Interviewer: The target is a DUF2188 domain-containing protein from Streptosporangiaceae: MSFDRHLADIAREFPQWTIWRSDAGRWWATRHHPLSDTQRDAGCAMTIDADDPAALREQLRDQEGRNDGHEGGAGESEGCTGPDSP

The starting antibody Fv, numbered sequentially along each chain, is: VH: EVQLVESGGGLVQPGGSLRLSCVASGLTVSNYEMSWVRQAPGKGLEWVSAINAGSGSTYYSDSVKGRFTISRDSSMNTLYLQMDSLRVEDTAVYFCARIEVGYNPPYPTIHMYLDYWGQGTLVTVSS VL: QSVVTQPPSVSAAPGQKVTISCSGGSFFVGLFGVSWYQQLPGTAPKLLIYDNNKRPSGIPDRFSGSKSGTSATLDITGLQTGDEADYYCGTIKDSPLVGVFGGGTKLTVL

In silico complex, binder last:
């Protein structure tokens, strides 16, 4: 029952993304909100894919924390966590 | 204004190679999912290839997999399609297009569409 | 496996309504929206409808789309001679970046 558990765990961990699998068996994540030009310039993507759930989590962490030094740090930029406000 | 301009088409013999270019203005190619779509003379549209903005992962139709390579160059703001081992059935006008992906529950949950298209470049594969 | 099908041609007089169908089978049952493209003679395709029924800026409201079950439709009212074109539906085949198109419908305005 690992498919449904993996999907649910990732979805809870990343609530701004929809997690799904393609018929070809790839793991996909698609953002709930459109990206601003600023976010795209920072390397944010609307959708990402991976071979397995662990690889998808890695990419999701990277997408949400586009400050490479964010591990354990405080005051990191929020990266790609949603659209810019006007 | 977004503008996509393809080039590199021409006449080539079966087994030959060509590289198509799609130069963009008004958008940064590496920031968006991008695709190639082709249309054989008198026929419909056929999806060929795509590249993911974030991961850079590449996708191909079964008809071209192993022979075609999509890539991009951020410094030149250009999308490429390297076409090797060309066959007569690859004869078509090749368009580059921008993919937009969105989320809009409950139906449809995920959508994809091609909102900007180039004018195309003709590839003719003939002995 | 699944084929996305459209009638090869439709025709109607100026001022009338035409409906173009798109049968997507399994492609239309799941998560994915349908888009429609207009291709005027000798030109590149142009996005006409996305997300089943939404119009990009600049597309007049006499173009409308819908999706129900395994089918989608494009309705064109108030037909004009400039609407004579090929029309394609498209959707996601397997992933957001892997698409499929219908075979196309030639609209003749008589």
């Amino acid at each position: 029952m690992s498919f449904d558990r993996h999907l649910a765990d990732i979805a809870r961990e990343f609530p701004q993304w929809t997690i799904w699998r393609s018929d070809a068996g790839r793991w996909w994540a698609t953002r709930h909100h459109p990206l601003s030009d600023t976010q795209r310039d920072a390397g944010c993507a609307m959708t990402i894919d991976a071979d397995d759930p662990a690889a998808l989590r890695e990419q999701l962490r990277d997408q949400e924390g586009r400050n490479d030094g964010h591990e354990g740090g405080a005051g990191e930029s929020e990266g790609c966590t949603g659209p810019d406000s006007p | 204004e977004v503008q996509l301009v393809e080039s590199g088409g021409g006449l080539v013999q079966p087994g030959g190679s060509l590289r198509l270019s799609c130069v963009a203005s008004g958008l940064t190619v590496s920031n968006y999912e991008m695709s190639w779509v082709r249309q054989a003379p008198g026929k419909g549209l056929e999806w060929v290839s795509a590249i993911n903005a974030g991961s850079g992962s590449t996708y191909y139709s079964d008809s071209v997999k192993g022979r075609f390579t999509i890539s991009r160059d951020s410094s030149m703001n250009t999308l490429y399609l390297q076409m090797d081992s060309l066959r007569v059935e690859d004869t078509a006008v090749y368009f580059c297009a921008r993919i937009e992906v969105g989320y809009n529950p409950p139906y449809p949950t995920i959508h994809m569409y091609l909102d900007y298209w180039g004018q195309g470049t003709l590839v003719t594969v003939s002995s | 496996q699944s084929v996305v099908t459209q009638p090869p041609s439709v025709s109607a007089a100026p001022g009338q309504k035409v409906t173009i169908s798109c049968s997507g089978g399994s492609f239309f049952v799941g998560l994915f929206g349908v888009s429609w493209y207009q291709q005027l003679p000798g030109t590149a395709p142009k996005l006409l409808i996305y997300d089943n029924n939404k119009r990009p800026s600049g597309i007049p409201d006499r173009f409308s789309g819908s999706k129900s079950g395994t089918s989608a439709t494009l309705d064109i009212t108030g037909l004009q001679t400039g609407d004579e074109a090929d029309y394609y539906c498209g959707t996601i085949k397997d992933s957001p970046l892997v698409g499929v198109f219908g075979g196309g419908t030639k609209l003749t305005v008589l």

Designer: All structures and changes in binding here are predictions, not measurements.

Interviewer: The first step pairs H:Y32N in CDR-H1 with H:N52S in CDR-H2. H:Tyr32 packs against target Arg40, and H:Asn52 hydrogen-bonds to the target's Thr47 backbone. What happens?

Designer: Computed binding goes down, so the start remains the current lead. Unprefixed residues are the target's: H:Asn32 only grazes Arg40, and H:Ser52 grazes Asp49. Both shorter side chains lose their grip, and either could be responsible.

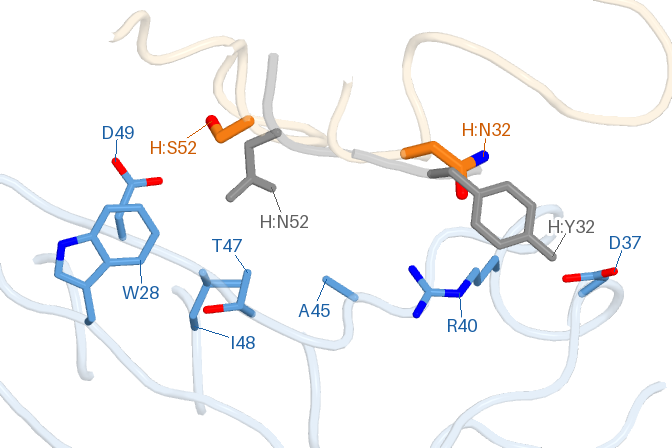
H:Y32N and H:N52S near target Arg40, Thr47 and Asp49, with old side chains gray, new ones orange and target residues blue. Throughout, dashed lines are the polar contacts of just the one model drawn; the description keeps to bonds found in a majority of the models.

Interviewer: And H:N31S? This CDR-H1 asparagine packs on Arg40 and hydrogen-bonds to it and Asp41.

Designer: Computed binding holds level, and the current lead stays. Serine loses the Arg40 bond but keeps the packing and the Asp41 bond, which apparently suffice.

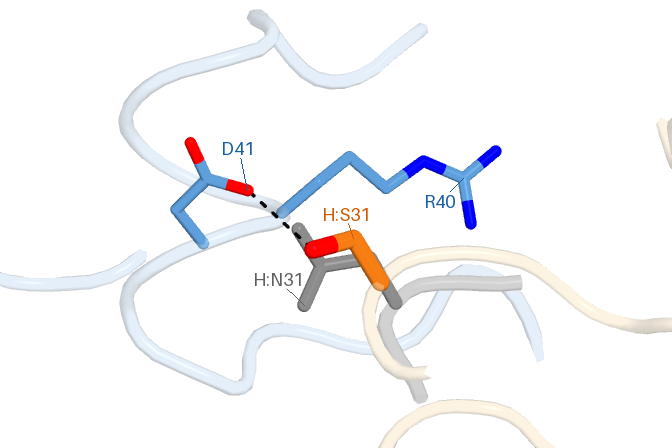
H:N31S beside target Arg40 and Asp41.

Interviewer: In CDR-L3, L:Asp94 hydrogen-bonds to the backbones of Asp23 and Ala24, despite Asp23's like charge. What about L:D94G?

Designer: It is predicted to destabilize the complex greatly and is dropped. No reliable pose emerges. Glycine removes the repulsion, but may leave the loop too flexible.

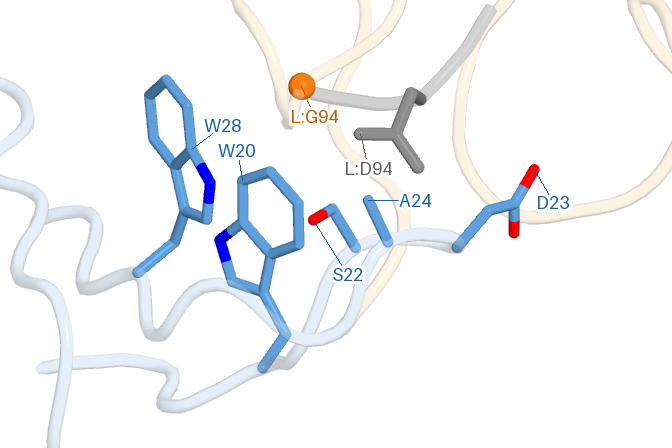
L:D94G near target Asp23 and Ala24.

Interviewer: Next is H:Y103D in CDR-H3, where tyrosine lies against Thr18 and His32.

Designer: Computed binding falls sharply, leaving the placement uncertain and the current lead unchanged. A short, charged side chain probably cannot replace the ring's broad packing surface.

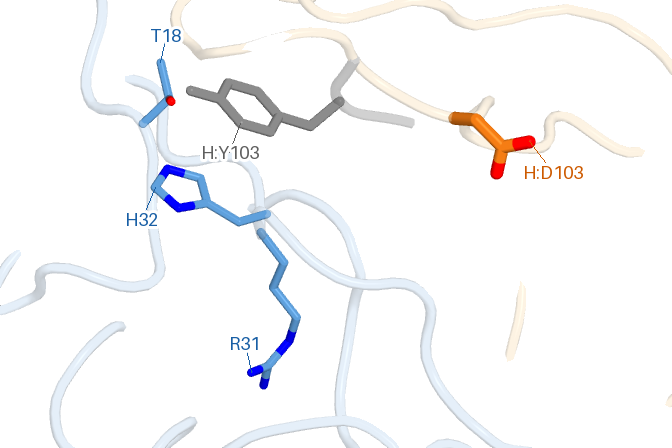
H:Y103D laid onto the earlier pose, near target Thr18 and His32.

Interviewer: L:Pro96, in CDR-L3, touches Trp20, Trp28 and Thr47. What does L:P96M do?

Designer: Predicted stability hardly changes, so proline stays. Methionine finds no lasting contact, and L:Asp94 loses its hydrogen bonds. New contacts, H:Tyr32 with Asp37 and H:Ile110 with Thr18, may compensate.

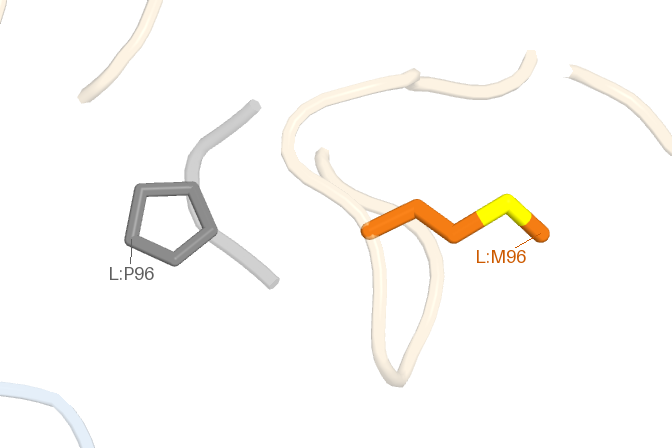
L:P96M, with the old binder laid onto the new pose.

Interviewer: Now H:N31Y, H:G54S and H:M112F together. H:Asn31 meets Arg40 and Asp41, H:Gly54 in CDR-H2 skims Ala45, and H:Met112 in CDR-H3 has no stable contact.

Designer: They are predicted to stabilize the complex, and this becomes the current lead. H:Tyr31 adds packing on Asp37 and Asp41, H:Ser54 bonds to the Gly43 backbone and touches Ala45, and H:Phe112 reaches Thr47. The added contact plausibly helps, though no substitution can be credited alone.

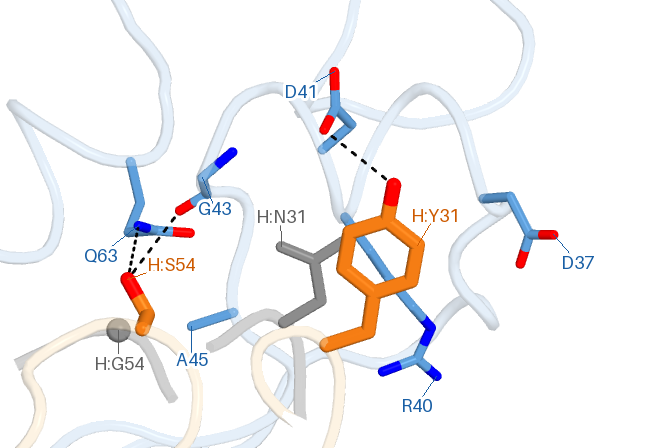
H:N31Y and H:G54S near target Asp37, Arg40, Asp41, Gly43 and Ala45.

Interviewer: What about H:F112A with L:L31V and L:F32M? H:Phe112 rests on Thr47, and both CDR-L1 residues rest on Trp20.

Designer: Computed binding drops steeply, and all are discarded. The model gives no dependable pose. Trimming hydrophobic side chains and removing rings probably leaves Trp20 and Thr47 poorly covered.

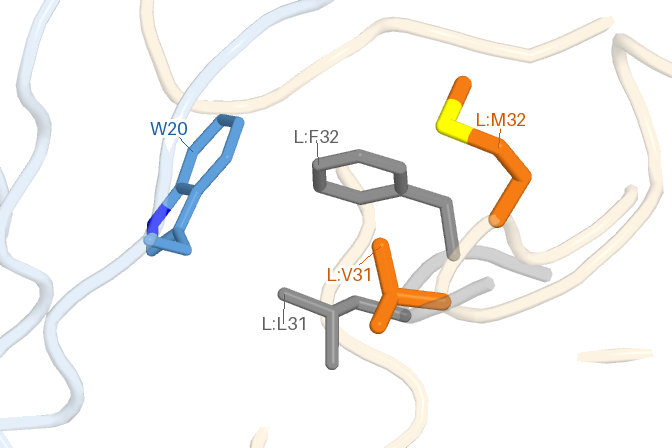
L:L31V and L:F32M laid onto the earlier pose, beside target Trp20.

Interviewer: Then L:D94L with L:P96L? In the current lead, the aspartate hydrogen-bonds with Ser22, and the proline packs on Trp20 and Trp28.

Designer: The pair is predicted to destabilize the complex and is not kept. L:Leu94 packs on Trp20 and Ser22, but L:Leu96 makes no consistent contact, and H:Ile110 leaves Trp20. Extra hydrophobicity seems not to repay the disturbed fit.

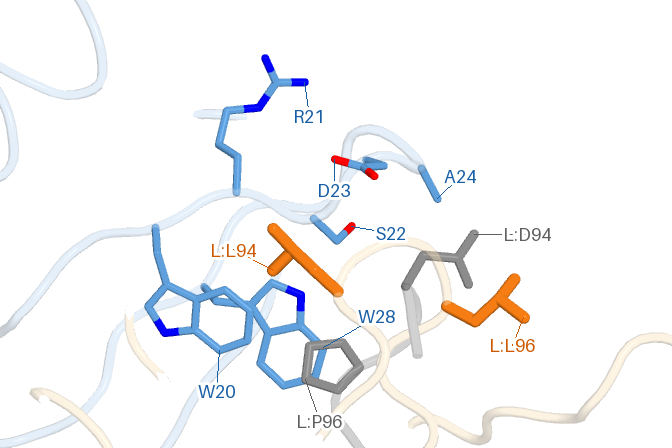
L:D94L and L:P96L near target Trp20, Ser22 and Trp28.

Interviewer: H:Y31S replaces the ring lying across Asp37, Arg40 and Asp41. How does it fare?

Designer: Computed binding goes up, making this the current lead. Serine keeps the Arg40 packing and Asp41 bond. H:Thr28, H:Tyr32 and H:Ser55 gain hydrogen bonds to Asp41, Asp37 and Asp49, respectively, while H:Asn52 and H:Ser54 lose theirs. A small residue may let its neighbors settle against the helix, so the earlier gain probably did not require tyrosine.

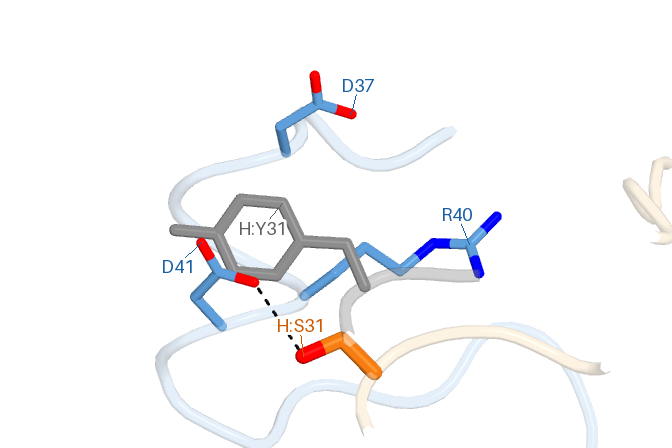
H:Y31S beside target Asp37, Arg40 and Asp41.

Interviewer: And L:N53S, at a CDR-L2 position with no regular target contact?

Designer: Computed binding is essentially unchanged, and asparagine stays. Serine does not engage the target either.

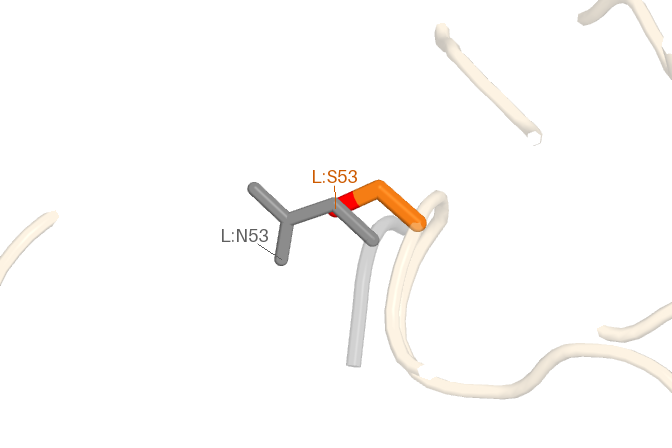
L:N53S, with no target residue close enough to draw.

Interviewer: Next come H:S54D and H:V101F. The serine brushes Ala45, Thr47, Ile48 and Gln59, while the CDR-H3 valine packs on Thr47.

Designer: A large destabilization is predicted, so neither is retained. Without a trustworthy pose, I can only suggest that phenylalanine crowds Thr47 or that aspartate is unwelcome near an acidic surface.

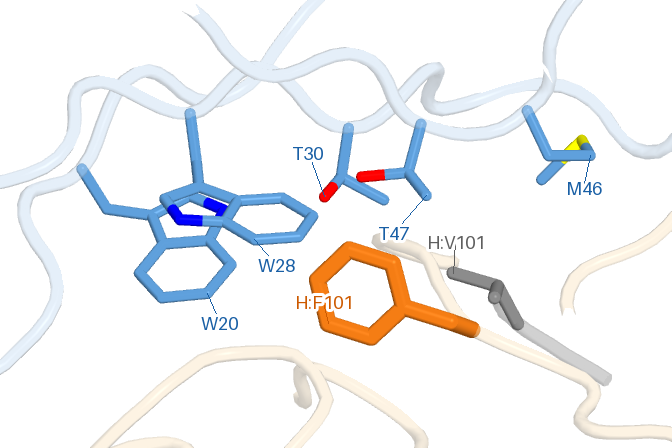
H:V101F laid onto the earlier pose, near target Met46 and Thr47.

Interviewer: What of H:T28K, H:Y32Q and H:F112W? H:Thr28 in CDR-H1 bonds to Asp41, H:Tyr32 bonds to Asp37 and packs on Arg40, and H:Phe112 now touches Trp20.

Designer: Computed binding goes far down, and the current lead stands. The pose is unresolved. Losing the tyrosine ring may hurt, as may a long lysine or a bulkier tryptophan.

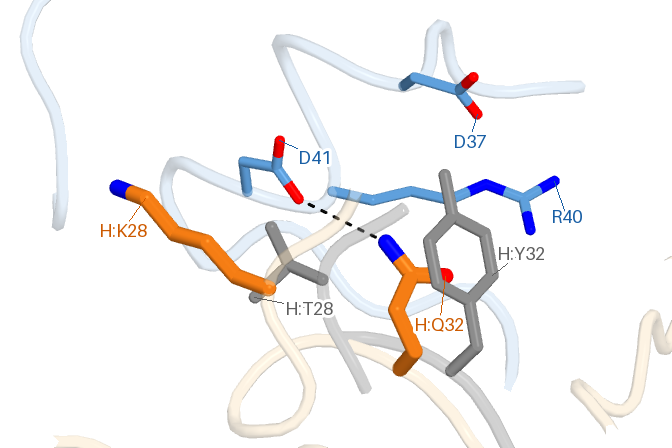
H:T28K and H:Y32Q near target Asp37, Arg40 and Asp41.

Interviewer: Now H:N52I with H:P106S. The asparagine only skims Trp28, Thr47 and Asp49, and the CDR-H3 proline has no persistent contact.

Designer: This step is predicted to stabilize the complex and becomes the current lead. H:Ile52 packs on Trp28, H:Ser106 stays clear of the target, and L:Pro96 leaves Trp20. Hydrophobic contact with the indole ring is a plausible cause, but serine could also alter the loop.

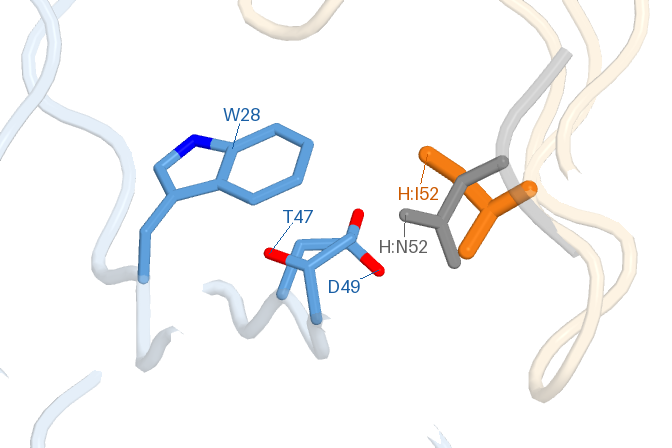
H:N52I near target Trp28, Thr47 and Asp49.

Interviewer: How about H:S54I and H:I110R? The serine lightly touches Ala45, Thr47 and Ile48, while the CDR-H3 isoleucine covers Thr18, Trp20 and Thr30.

Designer: Computed binding plunges, and both are rejected. No convincing pose remains. Arginine may bury a charge against the strands, or isoleucine may overcrowd H:54.

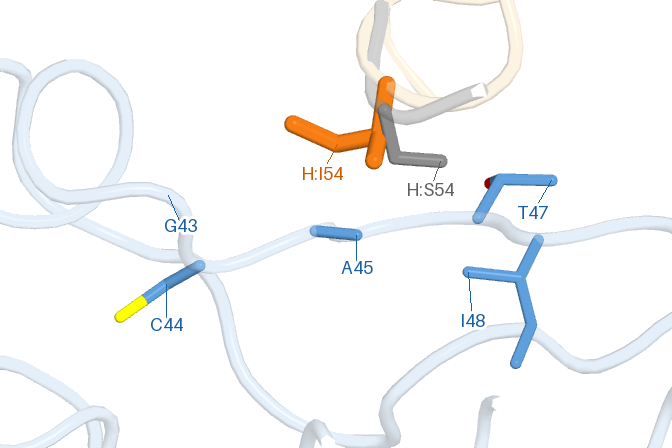
H:S54I near target Ala45, Thr47 and Ile48.

Interviewer: And H:I52R, H:S54G and H:Y103N? The old residues pack on Trp28, graze the Ala45 region and pack on His32, respectively.

Designer: Together they are predicted to destabilize the complex severely, so the current lead holds. The placement is unclear, but losing nonpolar packing on Trp28 and His32 is a reasonable suspect.

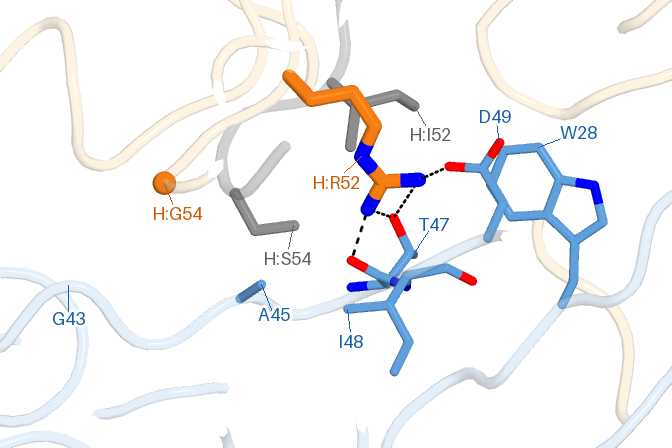
H:I52R and H:S54G near target Trp28, Ala45 and Thr47.

Interviewer: What does L:N53S do in this background, where the asparagine still lacks a firm contact?

Designer: Again computed binding stays level, and it is not adopted. Serine also remains off the interface.

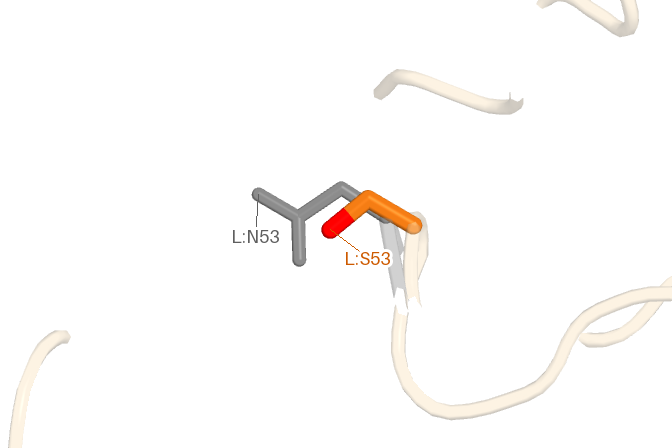
L:N53S, with no target residue within drawing range.

Interviewer: And H:N104S, at a CDR-H3 position without a sustained contact?

Designer: The predicted effect is neutral, so asparagine remains. Serine makes no lasting contact, and H:Phe112 picks up Thr47 without evident benefit.

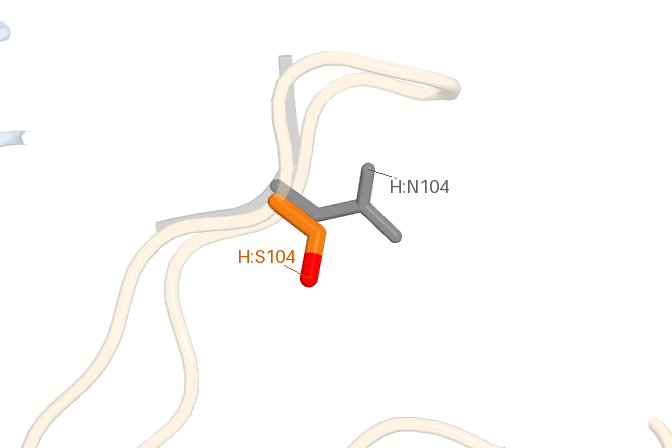
H:N104S, with no target residue near enough to show.

Interviewer: What about H:Y103W with L:D94S? The tyrosine packs on His32, and the aspartate sits against the like-charged Asp23.

Designer: Computed binding comes out about even, leaving the current lead in place. H:Trp103 keeps His32 and hydrogen-bonds to Thr18, while L:Ser94 forms a backbone-to-backbone bond with Asp23. Another aromatic and an uncharged polar residue seem tolerated, at least together.

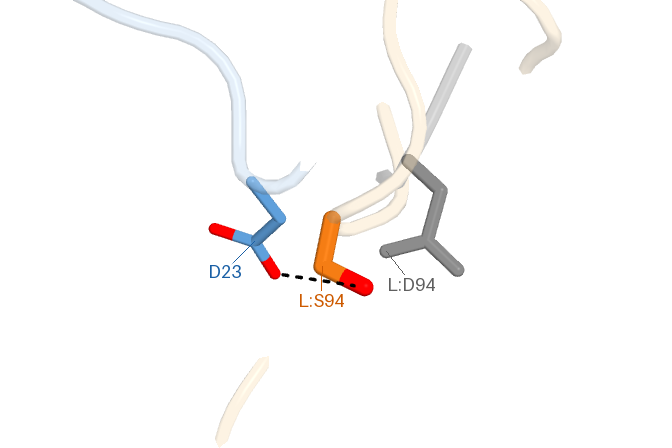
L:D94S beside target Asp23.

Interviewer: Which design is best overall?

Designer: The current lead, carrying H:N31S, H:N52I, H:G54S, H:P106S and H:M112F. Its modelled interface is confident, and its computed binding is far above the start's. Its sequence is: VH: EVQLVESGGGLVQPGGSLRLSCVASGLTVSSYEMSWVRQAPGKGLEWVSAIIASSGSTYYSDSVKGRFTISRDSSMNTLYLQMDSLRVEDTAVYFCARIEVGYNPSYPTIHFYLDYWGQGTLVTVSS VL: QSVVTQPPSVSAAPGQKVTISCSGGSFFVGLFGVSWYQQLPGTAPKLLIYDNNKRPSGIPDRFSGSKSGTSATLDITGLQTGDEADYYCGTIKDSPLVGVFGGGTKLTVL

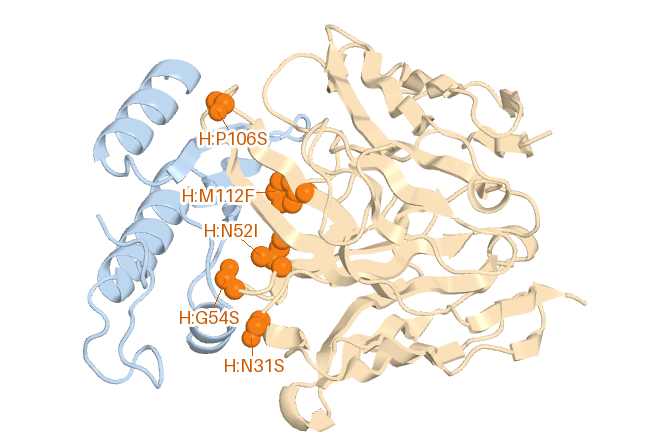
The final complex, with the target pale blue, the binder pale orange and changed side chains as orange spheres.

Interviewer: What does this target want from a binder?

Designer: The predictions favor hydrophobic cover for its strand tryptophans. H:Ile110, H:Phe112, L:Leu31 and L:Phe32 surround Trp20, while H:Ile52, H:Tyr59, L:Pro96 and L:Leu97 meet Trp28. Compact H:Val101 fits Met46 and Thr47, and His32 suits an aromatic at H:103.

Polar partners complete the modelled interface. H:Glu33 and H:Glu100 form salt bridges with Arg40, small H:Ser31 bonds to Asp41, and H:Tyr32 bonds to Asp37 while packing on Arg40. H:Ser55 and H:Tyr59 bond to Asp49.

The predictions argue against glycine at L:94 and aspartate at H:103. Less certainly, because these came in combinations, they disfavor shrinking the residues around Trp20, removing the H:32 ring, enlarging H:54 or H:101, and putting arginine at H:52 or H:110.